Mutating a nanobody against an archaeal Mrr domain protein

The target is an archaeal restriction endonuclease type IV Mrr domain-containing protein, or possibly one domain of it: MSRGSLIELASKYFRQNGYTIEKDAVLEGISGLPRKFDMVIRKGKEQHSVWIKDWKRTVGVNIVINMDKASEDVGFPKPVMISDKFSGHAKAYANRRGITLLSKRQILRMLG

The starting binder is a nanobody, numbered sequentially along its chain: EVQLVESGGGLVQAGGSLRLSCVASGIDISNDYLAWYRQPPGNERDWVATIVGSRLFYADSVKGRFTVSRDNAKNTLYLQMNSLEPEDTATYYCWDQDYDIWGQGTLVTVSS

Modelled complex:
């Protein structure tokens, strides 16, 4: 893929913030369902599941809900989703649930 | 337009076999979390099987009898169903979790 792919940008961002990264994690949920995350990031005792949507579509609330359910099923608080754009409903849901939504633009700004 | 279309359902005798197909268009499913669900008449959808990366996962009720697979060249998800039982009667749906898209379903009826 091209230089600056969203996965690579996210990796750089998390490493600069002191996280270690496990890519393409597949965990068995308490429900017995397999739960896949693009990353699990860790720093000290913190661990966060991460979904990355490297696409042009606006991320709707259903995608955020699916991540939230998957994260709860494996016992990971405060999941993170990374994409270009999020709908207003997705942002509202994420705010209520303590979910971090990061845009590509925000990551680029923080990497400076 | 993004679509998943199931096919291959029909009437089959107990002990028989069927192969279901789910053809994706408008997206590349080669790296996605893909699942089969089924909805028995008058009941809710139940998880059947998942393929993600090279990993395969099955509900206990179908282990050893069903096989999920993916053909990336044809952009198609498959479910091979062997040793079918009347309890397998259901409408079968494919789901792409990454895009949160469902097919319309294909009916499987297993007669005793």
């Amino acid at each position: 893929m091209s230089r600056g792919s969203l996965i690579e940008l996210a990796s750089k961002y998390f490493r600069q913030n002191g996280y270690t990264i496990e890519k393409d994690a597949v965990l068995e949920g308490i429900s017995g369902l397999p739960r896949k995350f693009d990353m699990v990031i860790r720093k000290g005792k913190e661990q966060h599941s991460v979904w990355i949507k490297d696409w042009k579509r606006t991320v709707g609330v259903n995608i955020v809900i699916n991540m939230d359910k998957a994260s709860e099923d494996v016992g990971f608080p405060k999941p993170v989703m990374i994409s270009d754009k999020f709908s207003g409903h997705a942002k509202a849901y994420a705010n209520r649930r303590g979910i971090t939504l990061l845009s590509k633009r925000q990551i680029l700004r923080m990497l400076g | 337009e993004v679509q998943l279309v199931e096919s291959g359902g029909g009437l089959v005798q107990a002990g028989g076999s069927l192969r279901l197909s789910c053809v994706a268009s408008g997206i590349d499913i080669s790296n996605d979390y893909l699942a089969w669900y089924r909805q028995p008449p008058g009941n809710e959808r139940d998880w059947v099987a998942t393929i993600v990366g090279s990993r395969l996962f099955y509900a206990d009720s179908v282990k050893g009898r069903f096989t999920v697979s993916r053909d990336n060249a044809k952009n198609t998800l498959y479910l091979q169903m062997n040793s079918l039982e009347p309890e397998d009667t259901a409408t079968y749906y494919c789901w792409d979790q990454d895009y949160d898209i469902w097919g319309q379903g294909t009916l499987v009826t297993v007669s005793s």

All structures and binding outcomes here are computed, and none has been checked by experiment.

1. If Y33M is introduced into CDR1, the predicted verdict for binding is severe impairment relative to the template, the best design so far and at present the starting sequence. Y33 lies against target P34 and K36 and hydrogen-bonds to the P34 backbone. Methionine still meets both residues but has no hydroxyl to make that bond, and a new salt bridge from binder D98 to target K36 does not compensate. The ring, the hydroxyl or both appear to matter.

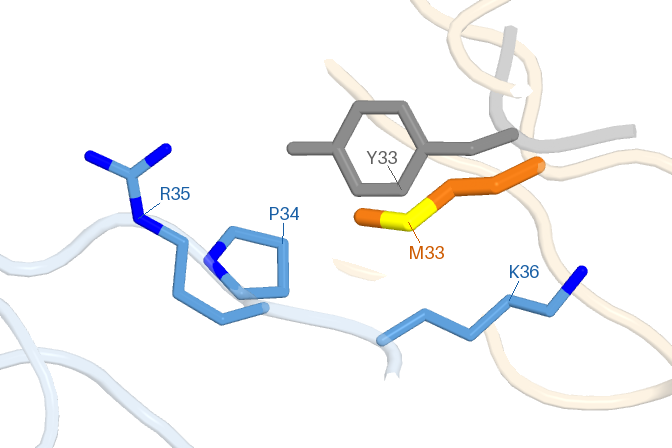
Y33M near target P34, R35 and K36, with the old side chain in gray, the new one in orange and target residues in blue. Dashes in these pictures mark polar contacts in a single prediction; the text counts only contacts that most of the models share.

2. After Y99L in CDR3, the binder shows a predicted loss in affinity relative to the template. Y99 rests against W55 and R57 in a target loop. Leucine keeps the W55 contact and meets R57 through a backbone hydrogen bond. Elsewhere, binder D100 loses its hydrogen bond to target N66, while binder D98 pairs with target K36 but also approaches the like-charged D38. These neighboring shifts may cost more than removal of the ring itself.

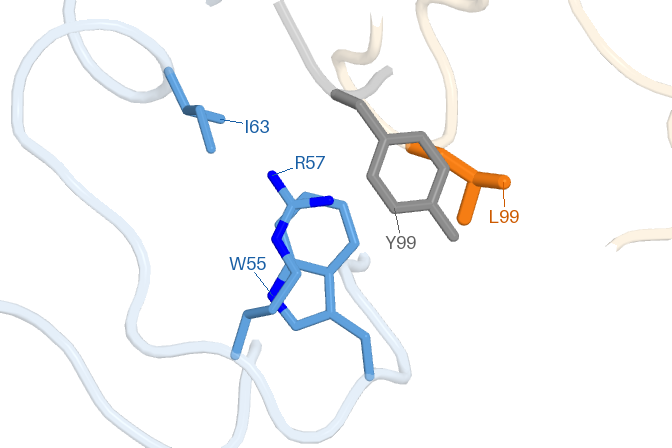
Y99L with target W55, R57 and I63.

3. Consider D98L in CDR3, which is predicted to worsen binding greatly. D98 engages K53, on a target strand, through a salt bridge and a backbone hydrogen bond. With leucine, no reliable model of the complex emerges, so there are no new contacts to inspect. A plausible reading is that this branched hydrocarbon gives up a polar interaction and supplies nothing in its place.

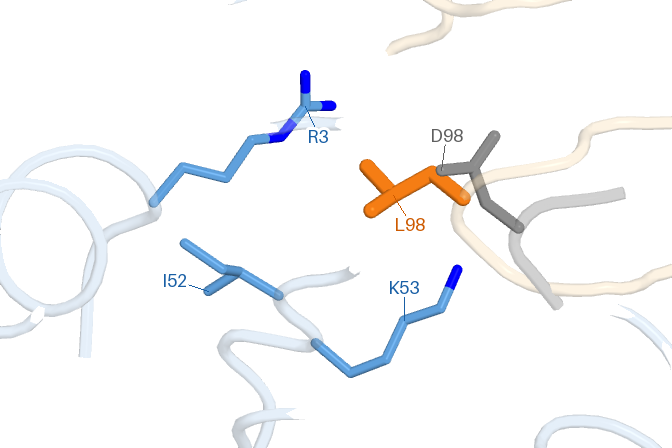
D98L with target R3, I52 and K53.

4. Assuming the binder acquires Q97Y in CDR3, the complex is expected to be much less stable. Q97 lies against W51 on a target strand. Although tyrosine can in principle stack with tryptophan, this variant cannot be placed on the target with any certainty. The site may accommodate a slender, flexible side chain but not a rigid ring.

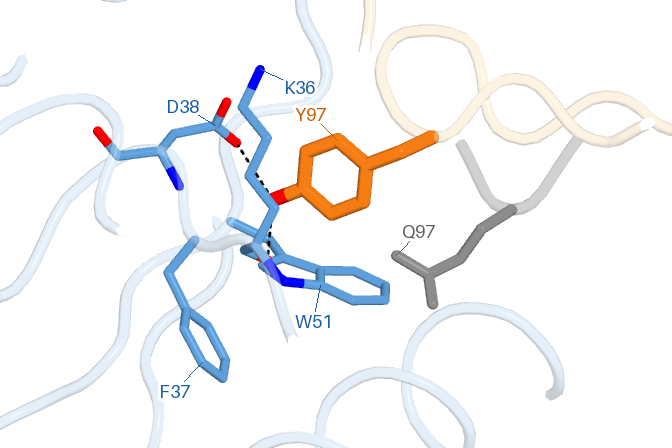
Q97Y with target K36, F37, D38 and W51.

5. What happens to predicted binding with F57W in CDR2 is that it goes down. F57 covers V26 and P34, a nonpolar patch on the target's strands. Tryptophan touches the same residues, so the contacts alone do not explain the decline. Its larger double ring may simply fit the patch less well.

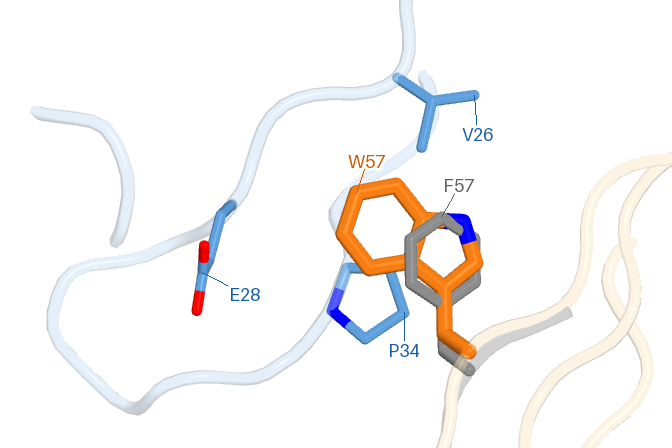
F57W with target V26, E28 and P34.

6. If Y99T is introduced into CDR3, the predicted verdict is essentially no change. Threonine gives up the tyrosine's packing against target W55 and R57 and only grazes R57 and I63, while binder D100 comes to rest against I63 in a target helix. The ring at position 99 thus seems dispensable, which suggests that Y99L suffers for another reason. The template keeps its tyrosine.

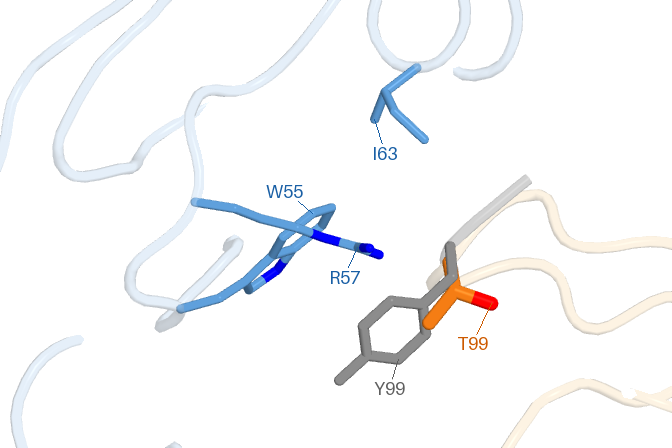
Y99T with target W55, R57 and I63.

7. After F57N in CDR2, the binder shows a large predicted loss in affinity. The ring that covers target V26 and P34 gives way to a short polar amide, and no dependable binding arrangement is found. Asparagine offers little hydrophobic surface, and valine and proline side chains offer it no hydrogen bonds, which probably makes it a poor match.

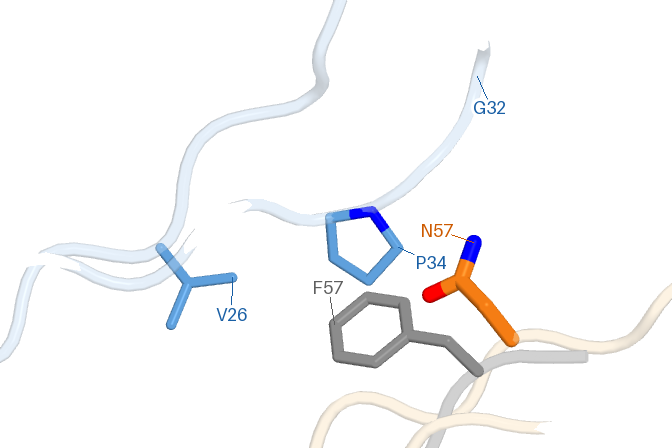
F57N with target V26, G32 and P34.

8. Consider F57L, which is also predicted to weaken binding sharply. Leucine preserves the nonpolar character of this CDR2 position, yet the binder's position on the target again becomes uncertain. Hydrophobicity alone therefore seems insufficient at target V26 and P34. The flat face of an aromatic ring, which often stacks well on proline, may be what counts.

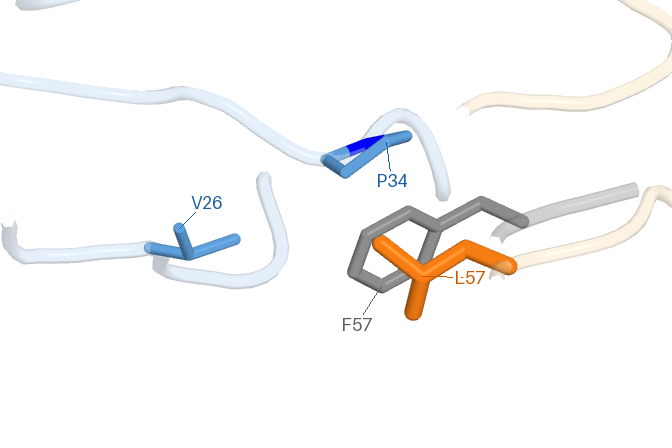
F57L with target V26 and P34.

9. Assuming the binder acquires W95R at the base of CDR3, the modelled complex is far less stable. W95 only brushes N66 in a target helix, yet the arginine variant yields no trustworthy model of binding. So slight a contact does not account for the result. The tryptophan may support the shape of CDR3, or a positive charge may be unwelcome near this lysine- and arginine-rich surface.

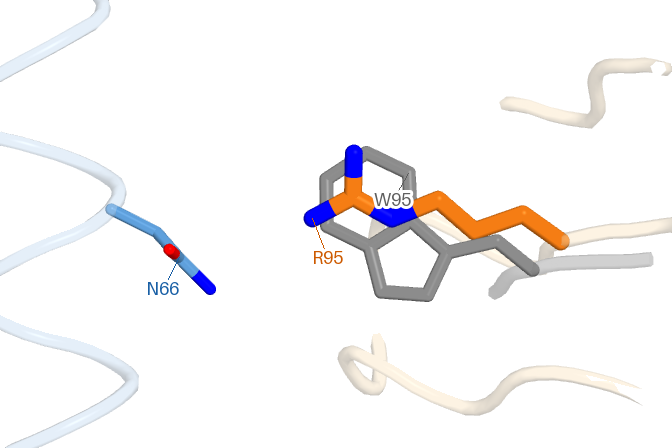
W95R with target N66.

10. What happens to predicted binding with V52I in CDR2 is that it goes up. Binder V52 sits against target V26 and K36, and isoleucine keeps both partners. It retains valine's branched shape and adds one carbon, which probably fills the space beside V26 and the hydrocarbon stem of K36 more snugly. The V52I variant becomes the template.

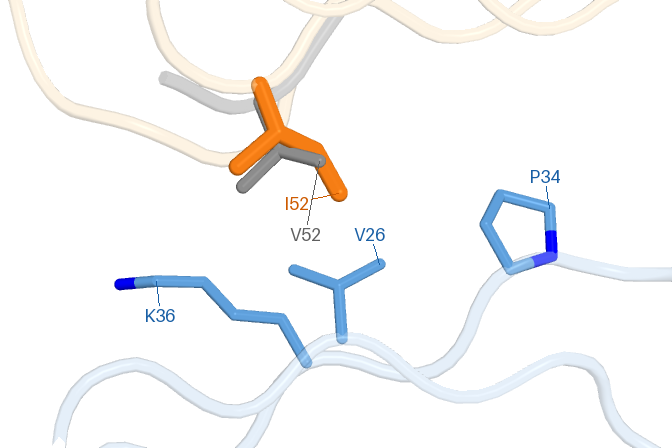
V52I with target V26, P34 and K36.

11. If F57Y is introduced into CDR2 of this new template, the predicted verdict is little or no change. Tyrosine lies against target V26 and P34 just as phenylalanine does, and its hydroxyl finds no new partner. This supports the inference that the patch prefers a single six-membered aromatic ring. The template retains F57.

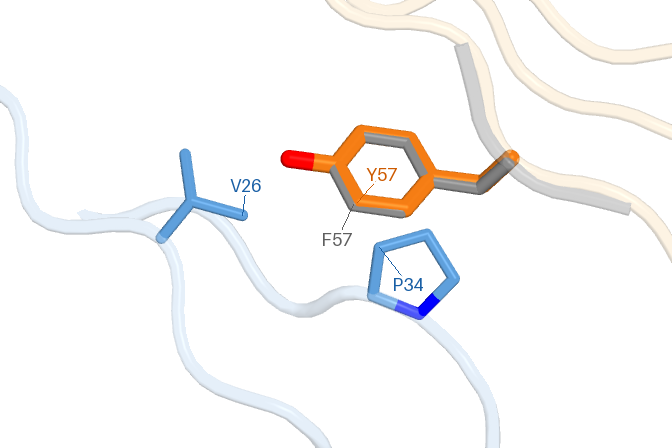
F57Y with target V26 and P34.

12. After Y99N in CDR3, the binder shows approximate parity with the template in predicted affinity. In this template, Y99 leans on target W55. Asparagine loses that contact, and a backbone hydrogen bond forms with target R57. Like threonine, this small polar residue is tolerated, so the side chain at position 99 probably contributes little. The mutation is not carried forward.

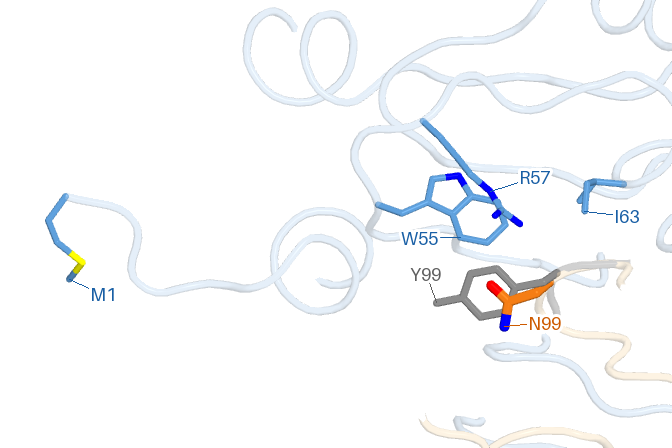
Y99N with target M1, W55, R57 and I63.

13. Consider D98Y in CDR3, which is predicted to improve binding. In the template, D98 forms salt bridges with target R3 and K53 and a backbone hydrogen bond to K53. Tyrosine keeps the backbone bond, lays its ring against target R3, K53 and W55, and hydrogen-bonds to the backbone of target D54. Binder D32 now pairs with R3. A negative charge at position 98 thus appears unnecessary when something replaces it, and tyrosine offers an aromatic face and a hydroxyl that leucine lacks. V52I/D98Y becomes the template.

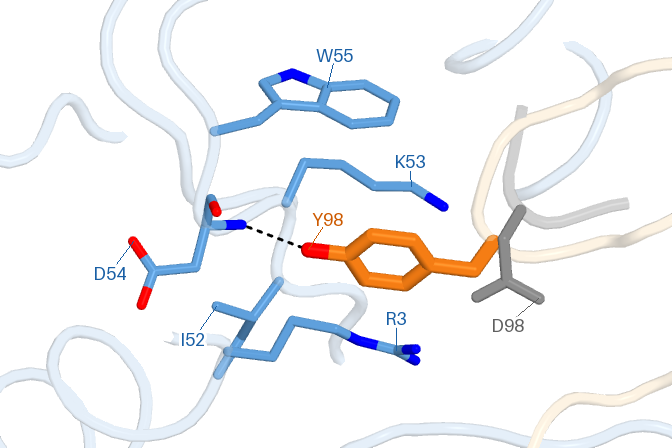
D98Y with target R3, I52, K53, D54 and W55.

14. Assuming the binder acquires Q97E in CDR3, the complex is predicted to be more stable. In the current template, Q97 rests on target W51 and hydrogen-bonds to the backbone of target K36. Glutamate keeps the W51 contact but loses the bond, so the contacts do not explain the gain. Unlike tyrosine, it preserves glutamine's shape, and its negative charge may suit the nearby target lysines even without a salt bridge. V52I/Q97E/D98Y becomes the template.

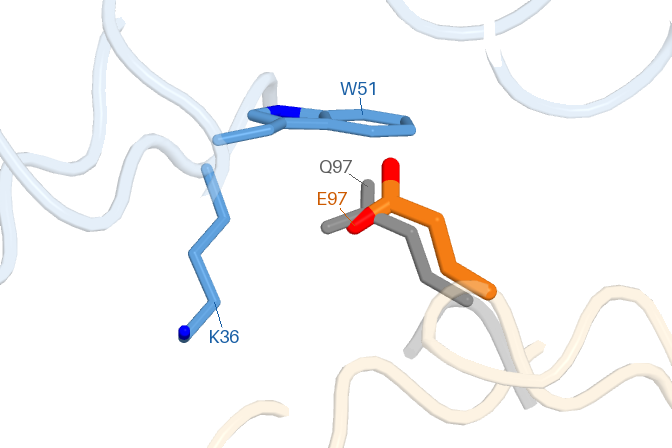
Q97E with target K36 and W51.

15. What happens to predicted binding with Y33R in CDR1 is that it falls steeply. Y33 still lies against target P34 and K36 and bonds to the P34 backbone, whereas the arginine variant has no convincing placement on the target. Arginine can donate hydrogen bonds, but it would bring a positive charge close to K36. Since neutral methionine also fares badly, losing the tyrosine's combination of ring and hydroxyl is the likelier common cause.

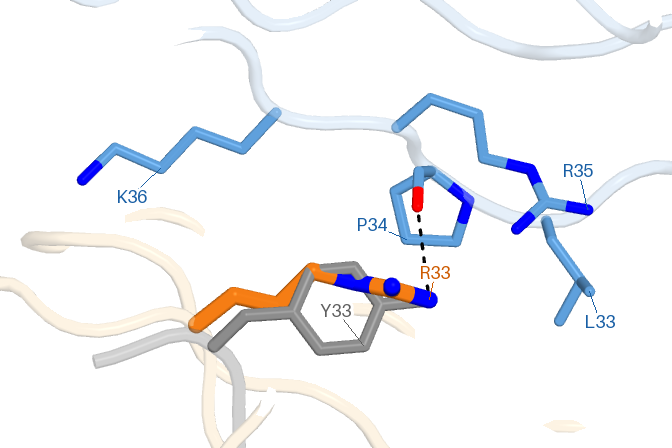
Y33R with target L33, P34, R35 and K36.

16. If F57R is introduced into CDR2, the predicted verdict is severe impairment. F57 in this template contacts target P34, and arginine does too. Touching the same residue evidently does not guarantee an equivalent interaction. A flexible, charged side chain is probably a poor substitute for a phenyl ring on this nonpolar surface, and the template stands.

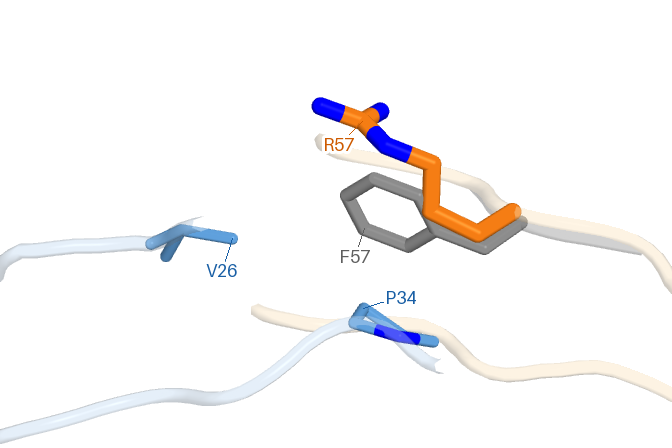
F57R with target V26 and P34.

The best design overall is V52I/Q97E/D98Y, which is predicted to bind far better than the starting nanobody and has a confidently modelled interface. Its sequence is: EVQLVESGGGLVQAGGSLRLSCVASGIDISNDYLAWYRQPPGNERDWVATIIGSRLFYADSVKGRFTVSRDNAKNTLYLQMNSLEPEDTATYYCWDEYYDIWGQGTLVTVSS

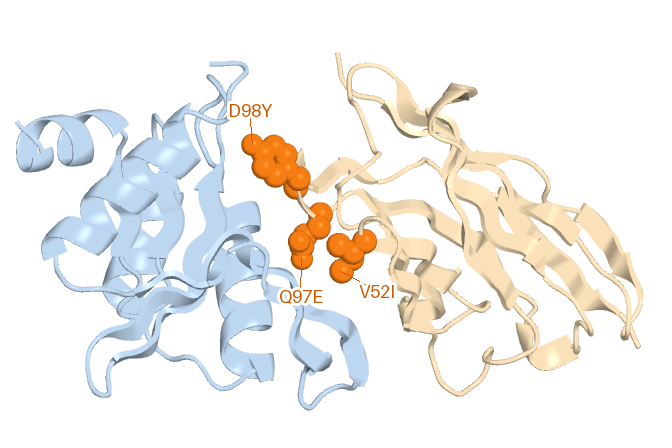
The whole final complex, with the target in pale blue, the binder in pale orange and the side chains that differ from the start as orange spheres.

For this target, the predictions favor close, largely nonpolar packing around its V26, L33, P34 and K36. Binder position 33 is best served by tyrosine, which both packs and bonds to the P34 backbone. Position 57 calls for phenylalanine or tyrosine over P34, and position 52 prefers isoleucine to valine. Binder W47, T50 and R55 complete this patch, though their preferences are untested.

Along CDR3, the predictions favor glutamate at 97 against target W51 and tyrosine at 98, where it meets target K53 and W55 and bonds to the D54 backbone. Position 99 accepts tyrosine, threonine or asparagine. Binder D100, also unvaried, reaches I63 and N66 in the target helix, and W95 is worth keeping despite its slight direct contact.

The predictions disfavor methionine at binder position 33, tryptophan, leucine or asparagine at 57, tyrosine at 97, and leucine at 98 or 99. Arginine is strongly disfavored wherever it is introduced, at 33, 57 and 95, although each of these mutations also removes an aromatic ring, so charge alone cannot be blamed.